# Shaping a minibinder for GDP-mannose pyrophosphatase

This site on GDP-mannose pyrophosphatase poses a mixed chemical problem: a binder must accommodate a nonpolar proline and tryptophan loop alongside a surface where glutamates mingle with arginines. All structures and outcomes here are computed predictions, with nothing measured in a lab.

Target: MHHPEDNPWKITSEQNIYDNPWINVTEYQVINPAGNPGIYGKVHYKNLAIGVLPLDEELNTYLVGQYRFPLNQYSWEMPEGGGPEGTDPLESAKRELLEETGLKASQWTEIQRLHLSNSVSDELSILYLARGLEQFEAEPEETEQLIIKKVPFADMYRMVCDGEITDAMTVAAVLKVQLLLTENRL

Starting binder: SFAEELRALFYRLMGEGEATYKNIREAARDPEVIELVRRYRPGIKNEKELIYKANKLFARIFGLGQYR

Structure prediction before any mutation:
Amino acid sequence: MHHPEDNPWKITSEQNIYDNPWINVTEYQVINPAGNPGIYGKVHYKNLAIGVLPLDEELNTYLVGQYRFPLNQYSWEMPEGGGPEGTDPLESAKRELLEETGLKASQWTEIQRLHLSNSVSDELSILYLARGLEQFEAEPEETEQLIIKKVPFADMYRMVCDGEITDAMTVAAVLKVQLLLTENRL
Amino acid sequence: SFAEELRALFYRLMGEGEATYKNIREAARDPEVIELVRRYRPGIKNEKELIYKANKLFARIFGLGQYR
């Protein structure tokens, strides 16, 4: 008897296709849910995808601009980075915010978790709202590929709504924060 | 410079061959590398965070593509 939530897939063999410190690609030979032989490629992500939306008392935030090689496009985003599994993702969030913007924050809220492309990968994203911002003059890491802009949150929200921002983590964080603001829950 | 120091340490540990994703990953777990990164970024206390940072630093130094 097969329950609907039981895993209907069977792996019969697998082959590693590509591996680096961030991802592993495996090709599986499978029996699919219909009972037929098939092939399924999976991308395993070795780190969490961490996003941080900083918001000050005047409702300003920070954009991070960079050219994204896989997209062949320039992309405006919130501060983002990786978080190794098995550590507190908040620790990773604090590191990324400080490194990219020089900001520290006194108030942290986890606002969302999401899988970014679940038909091909297991990448999990965790998104934070960071408030109580303080700017430091610590020497940031050299990240010559990044452009940092302080903007009103409303402008970032408009960019999401107009399709100027297409990064899933940023879209999700901005829409969630706008919902919270609209509901007076901040 | 820190980059020169980290590169020199890499070659001492891994040999002076081409840097690859495999050997930067191995080097990033070495206690000497972890301690050097800790001195460079004393605010990072967790070892797994330091190893993560080491991988990114080596990839940058040797011109390998980096991810989140």

Each mutant is made from, and compared with, the template, meaning the best design so far. Residues belong to the binder unless marked as the target's.

## Mutant 1

Q: What follows from E49D in helix 4 and Y67R in the tail?

A: Predicted binding is greatly reduced. E49 originally bonds to target S92 and R95, while Y67 lies against target W22 and I23. The mutant cannot be placed reliably, so its contacts are unknown and either edit could be responsible.

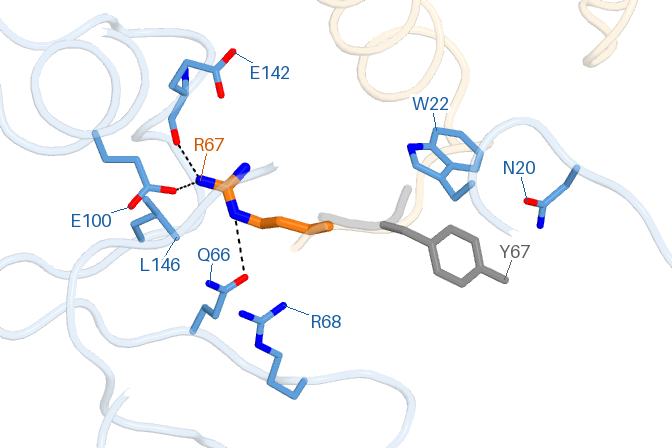
Y67R, with the old side chain gray, the new one orange, and target residues including N20 and W22 blue. Only one of the repeated predictions is pictured each time, with dashes for its possible hydrogen bonds; the description keeps to bonds found in a majority of the models.

## Mutant 2

Q: How do Y21F in helix 2 and R60Q in helix 4 fare?

A: They are predicted to weaken binding. F21 lacks the hydroxyl but still meets target N20, P21 and W22, and Q60 gains a hydrogen bond to target T143. The cost may lie in the tail, which loses contact with target I23 and a backbone bond to target W22.

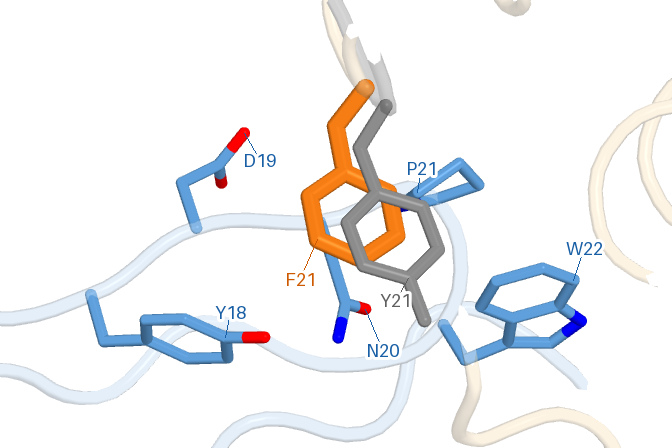
Y21F beside target N20, P21 and W22.

## Mutant 3

Q: What about R25Y in helix 2 with R60K?

A: Predicted binding is essentially unchanged, and the template stays. Position 25 trades a salt bridge with target D19 for nonpolar contact with target P21, while K60 settles against target E141. Gains and losses may cancel.

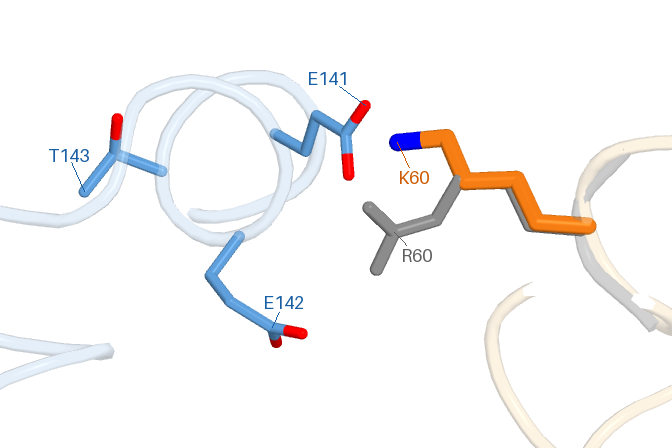
R60K near target E141, E142 and T143.

## Mutant 4

Q: What if E49D is paired with Y67I?

A: Predicted binding is reduced. The shorter D49 keeps its salt bridge to target R95 but no longer reaches target P84 or S92. I67 retains contact with target W22 and I23. Only position 67 differs from mutant 1, so the milder loss suggests that this patch prefers a hydrophobic partner to arginine.

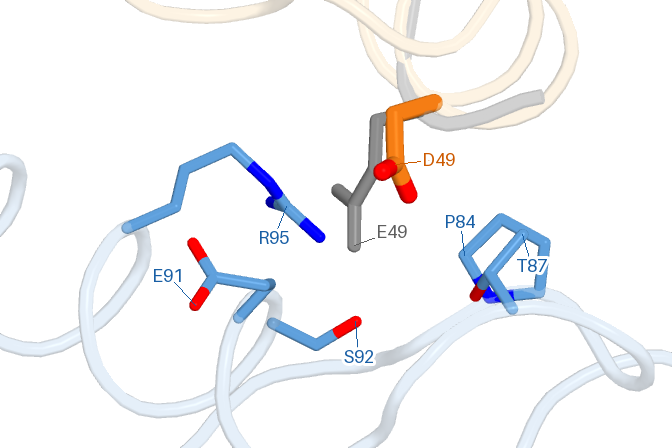
E49D near target P84, S92 and R95.

## Mutant 5

Q: What do the tail edits Q66S and R68K do?

A: They are predicted to strengthen binding, and both enter the template. S66 still touches target W22. K68 stays against target A49, G81 and M169, keeping the salt bridge to target E80 but not to target E123. These contacts do not readily explain the gain.

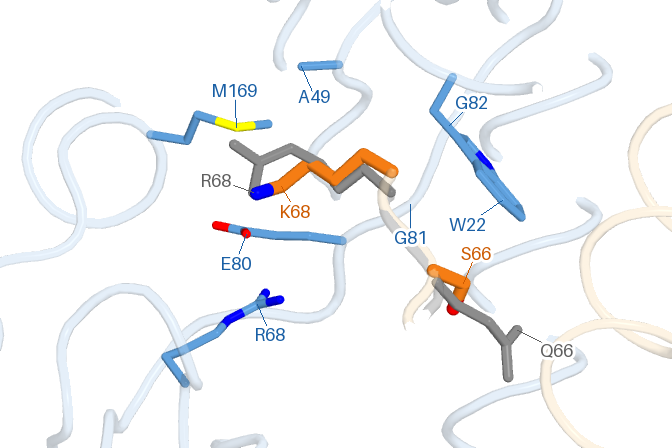
R68K and Q66S with target W22, A49, E80 and M169.

## Mutant 6

Q: How does R25D fare alongside N55H in helix 4?

A: The pair is favored by the calculation and carried forward. D25 gives up the salt bridge to target D19 but removes a positive charge near target K46. H55 offers a ring to target P21 and W22, which N55 also touched. Since R25Y removed that charge too, without a net gain in mutant 3, the ring may matter, though neither edit is isolated.

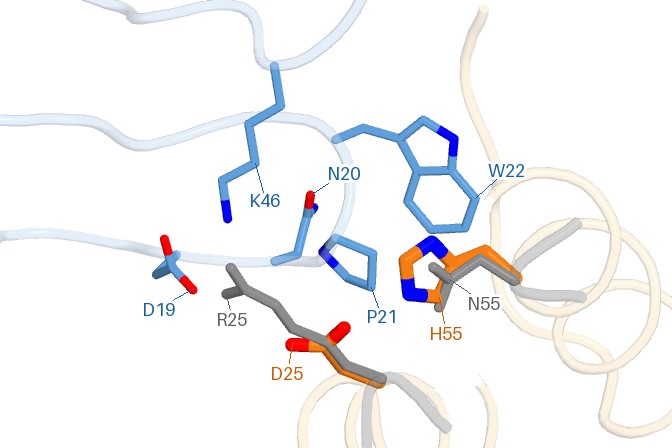
N55H and R25D near target D19, P21, W22 and K46.

## Mutant 7

Q: What comes of L57F in helix 4 with K68Y?

A: They are predicted to diminish binding. F57, like leucine, only grazes target E141. Y68 hydrogen-bonds to target E123 but forfeits the salt bridge to target E80, suggesting that this acidic pocket prefers a positive charge.

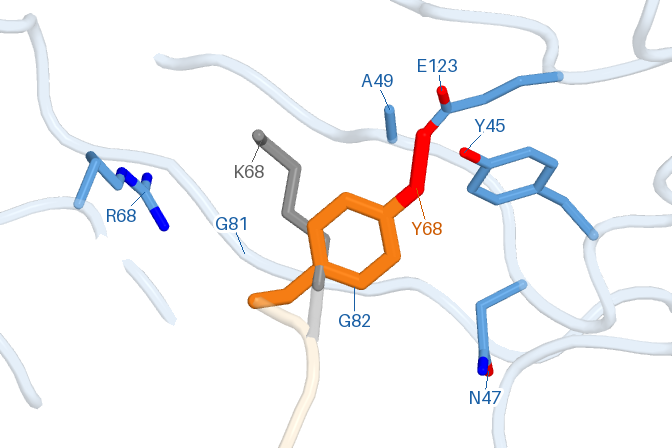
K68Y among target N47, A49, G81 and E123.

## Mutant 8

Q: What is the effect of K56M in helix 4 with S66V?

A: Predicted binding is reduced. Both positions still touch target W22, so greasier side chains add no new partners. Elsewhere, K53 loses its salt bridge to target E139 and R60 its hold on target E141, which may contribute.

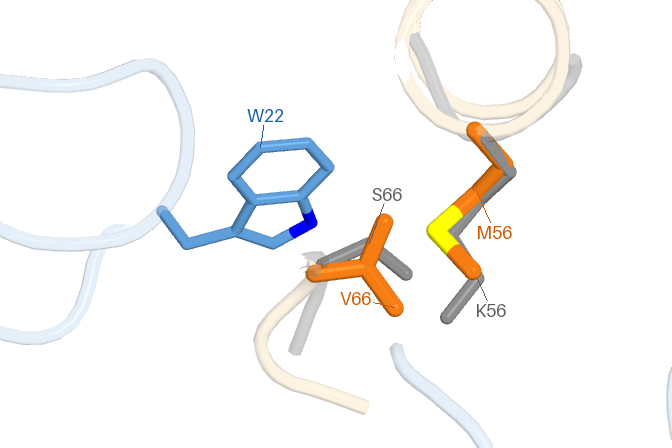
K56M and S66V beside target W22.

## Mutant 9

Q: How do F2H in helix 1 and Y52V in helix 4 fare?

A: They are predicted to destabilize the complex severely. Position 2 makes no lasting target contact before or after, making Y52V the likelier cause. Tyrosine spans target N47, G82, P84 and R95 and hydrogen-bonds to the backbone of target G82. Valine, short and without a hydroxyl, reaches only target P84.

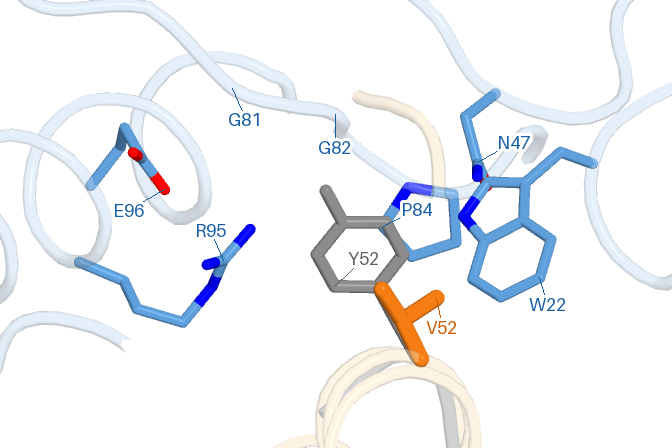
Y52V among target N47, G82, P84 and R95.

## Mutant 10

Q: What happens with G43H in a loop and K53R in helix 4?

A: Predicted binding is improved, and both edits join the template. Where glycine had no steady partner, H43 meets target L98, E99 and E139, hydrogen-bonding to target E99. R53 keeps lysine's salt bridges to target E99 and E142 and exchanges target E139 for E96. Nearby, R41 gains bridges to target E99 and E141. Together, the edits seem to engage this acidic patch more fully.

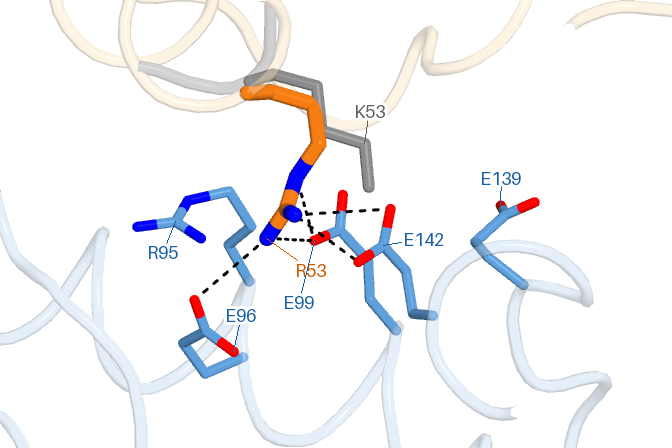
K53R near target R95, E96, E99, E139 and E142.

## Mutant 11

Q: What does I24A in helix 2 do together with Y67R?

A: The pair is predicted to weaken binding sharply. In the template, I24 rests on target P21 and Y67 on target W22 and I23; the mutant has no trustworthy bound arrangement. The echo of mutant 1 casts suspicion on R67, although trimming I24 may also cost nonpolar contact.

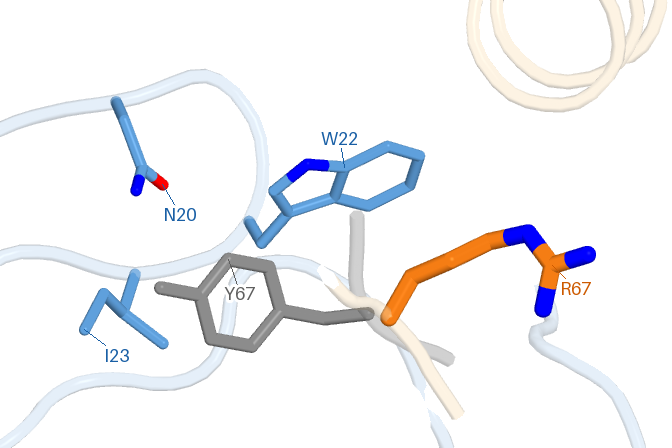
Y67R near target N20, W22 and I23.

## Mutant 12

Q: Where do H43Y and R60H lead?

A: They are disfavored by the calculation. Y43 preserves the hydrogen bond to target E99 but loses target E139, while H60 gains contact with target E142 and T143. R41 also fits less closely against target E139 and E142, so the new rings may disturb their surroundings.

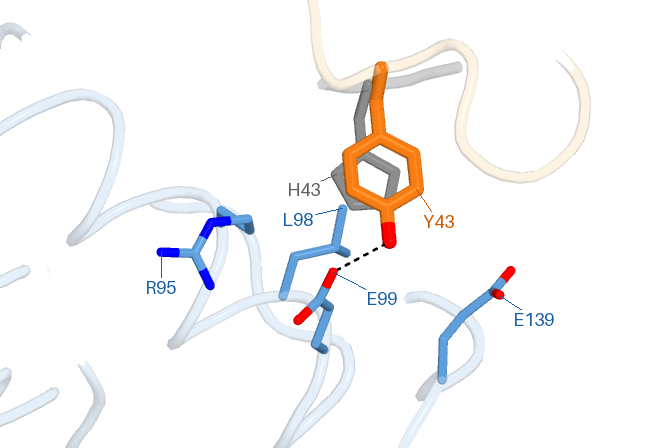
H43Y beside target L98, E99 and E139.

## Mutant 13

Q: What about the loop edits R41K and N46Y?

A: Predicted binding is reduced. Y46 lies against target T87 and E91, where asparagine made little contact. However, R41 bridged target E99, E139, E141 and E142, whereas K41 holds only target E139. Arginine's broad guanidinium group probably serves clustered carboxylates better.

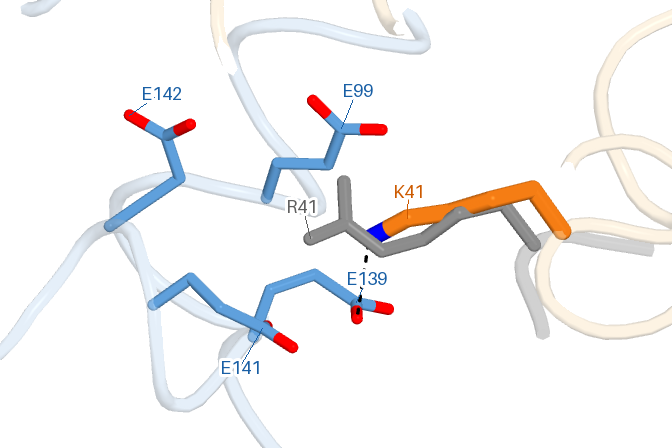
R41K among target E99, E139, E141 and E142.

## Mutant 14

Q: How does the template respond to L57A and S66D?

A: These edits are predicted to destabilize the complex. L57 now rests against target E141, a contact that alanine loses. D66 stays on target W22 and adds a backbone hydrogen bond, but Y67 loses its own bond to that tryptophan and K56 loses touch with it. Either edit could be responsible.

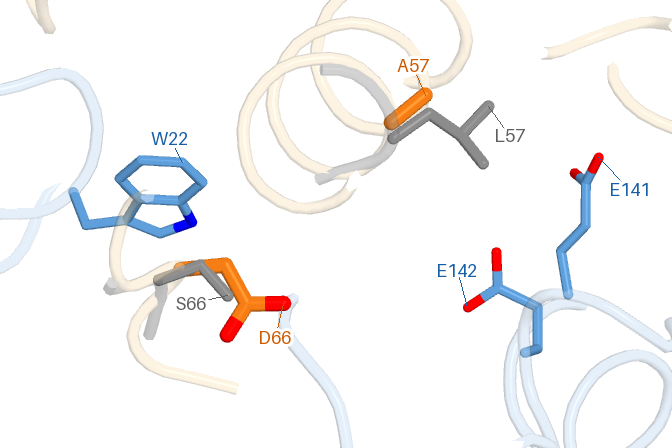
S66D and L57A with target W22, E141 and E142.

## Mutant 15

Q: What results from A3G in helix 1 with R53E?

A: Predicted binding is greatly reduced. Position 3 has no steady target partner in either form. E53 gains a salt bridge to target R95 but abandons those to target E96, E99 and E142, and puts negative charge beside target E99. Charge reversal is the likely cause, though glycine could also loosen helix 1.

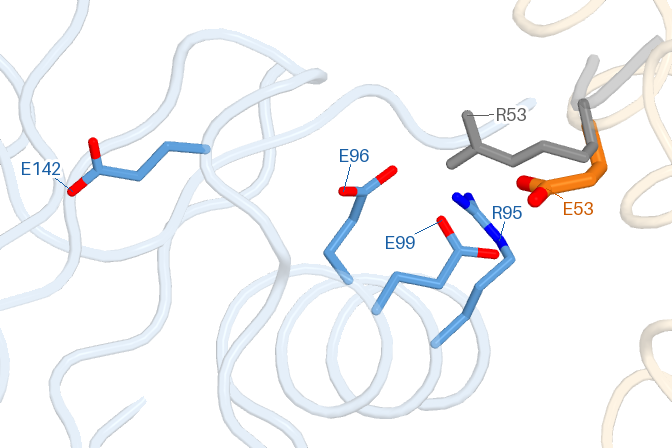
R53E among target R95, E96, E99 and E142.

## The resulting design

The best design is mutant 10, carrying R25D, G43H, K53R, N55H, Q66S and R68K. Its predicted binding is greatly improved over the start.

Final binder: SFAEELRALFYRLMGEGEATYKNIDEAARDPEVIELVRRYRPHIKNEKELIYRAHKLFARIFGLGSYK

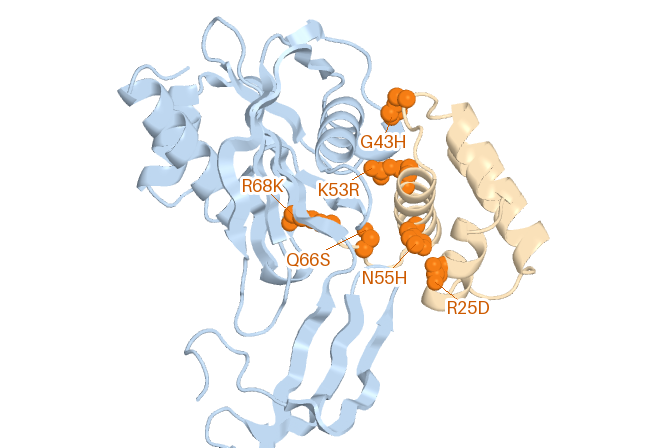
The final complex, with the target pale blue, the binder pale orange and the changed side chains as orange spheres.

## What this target wants

Because edits come in pairs, preferences at single positions are inferences. Facing the target's glutamates, the predictions favor arginine at 41 and 53, supported by H43 and L57, and lysine at 68 beside target E80. Around target P84 and R95, they favor a large, hydrogen-bonding tyrosine at 52 and the reach of glutamate at 49. Over target P21 and W22, they favor rings and nonpolar surface from Y21, I24, H55 and Y67, with K56 and a small, neutral S66 alongside.

The predictions argue most strongly against arginine at 67, an acid at 53 and a small side chain at 52. They also discourage shortening 41 or 49 and removing the charge at 68.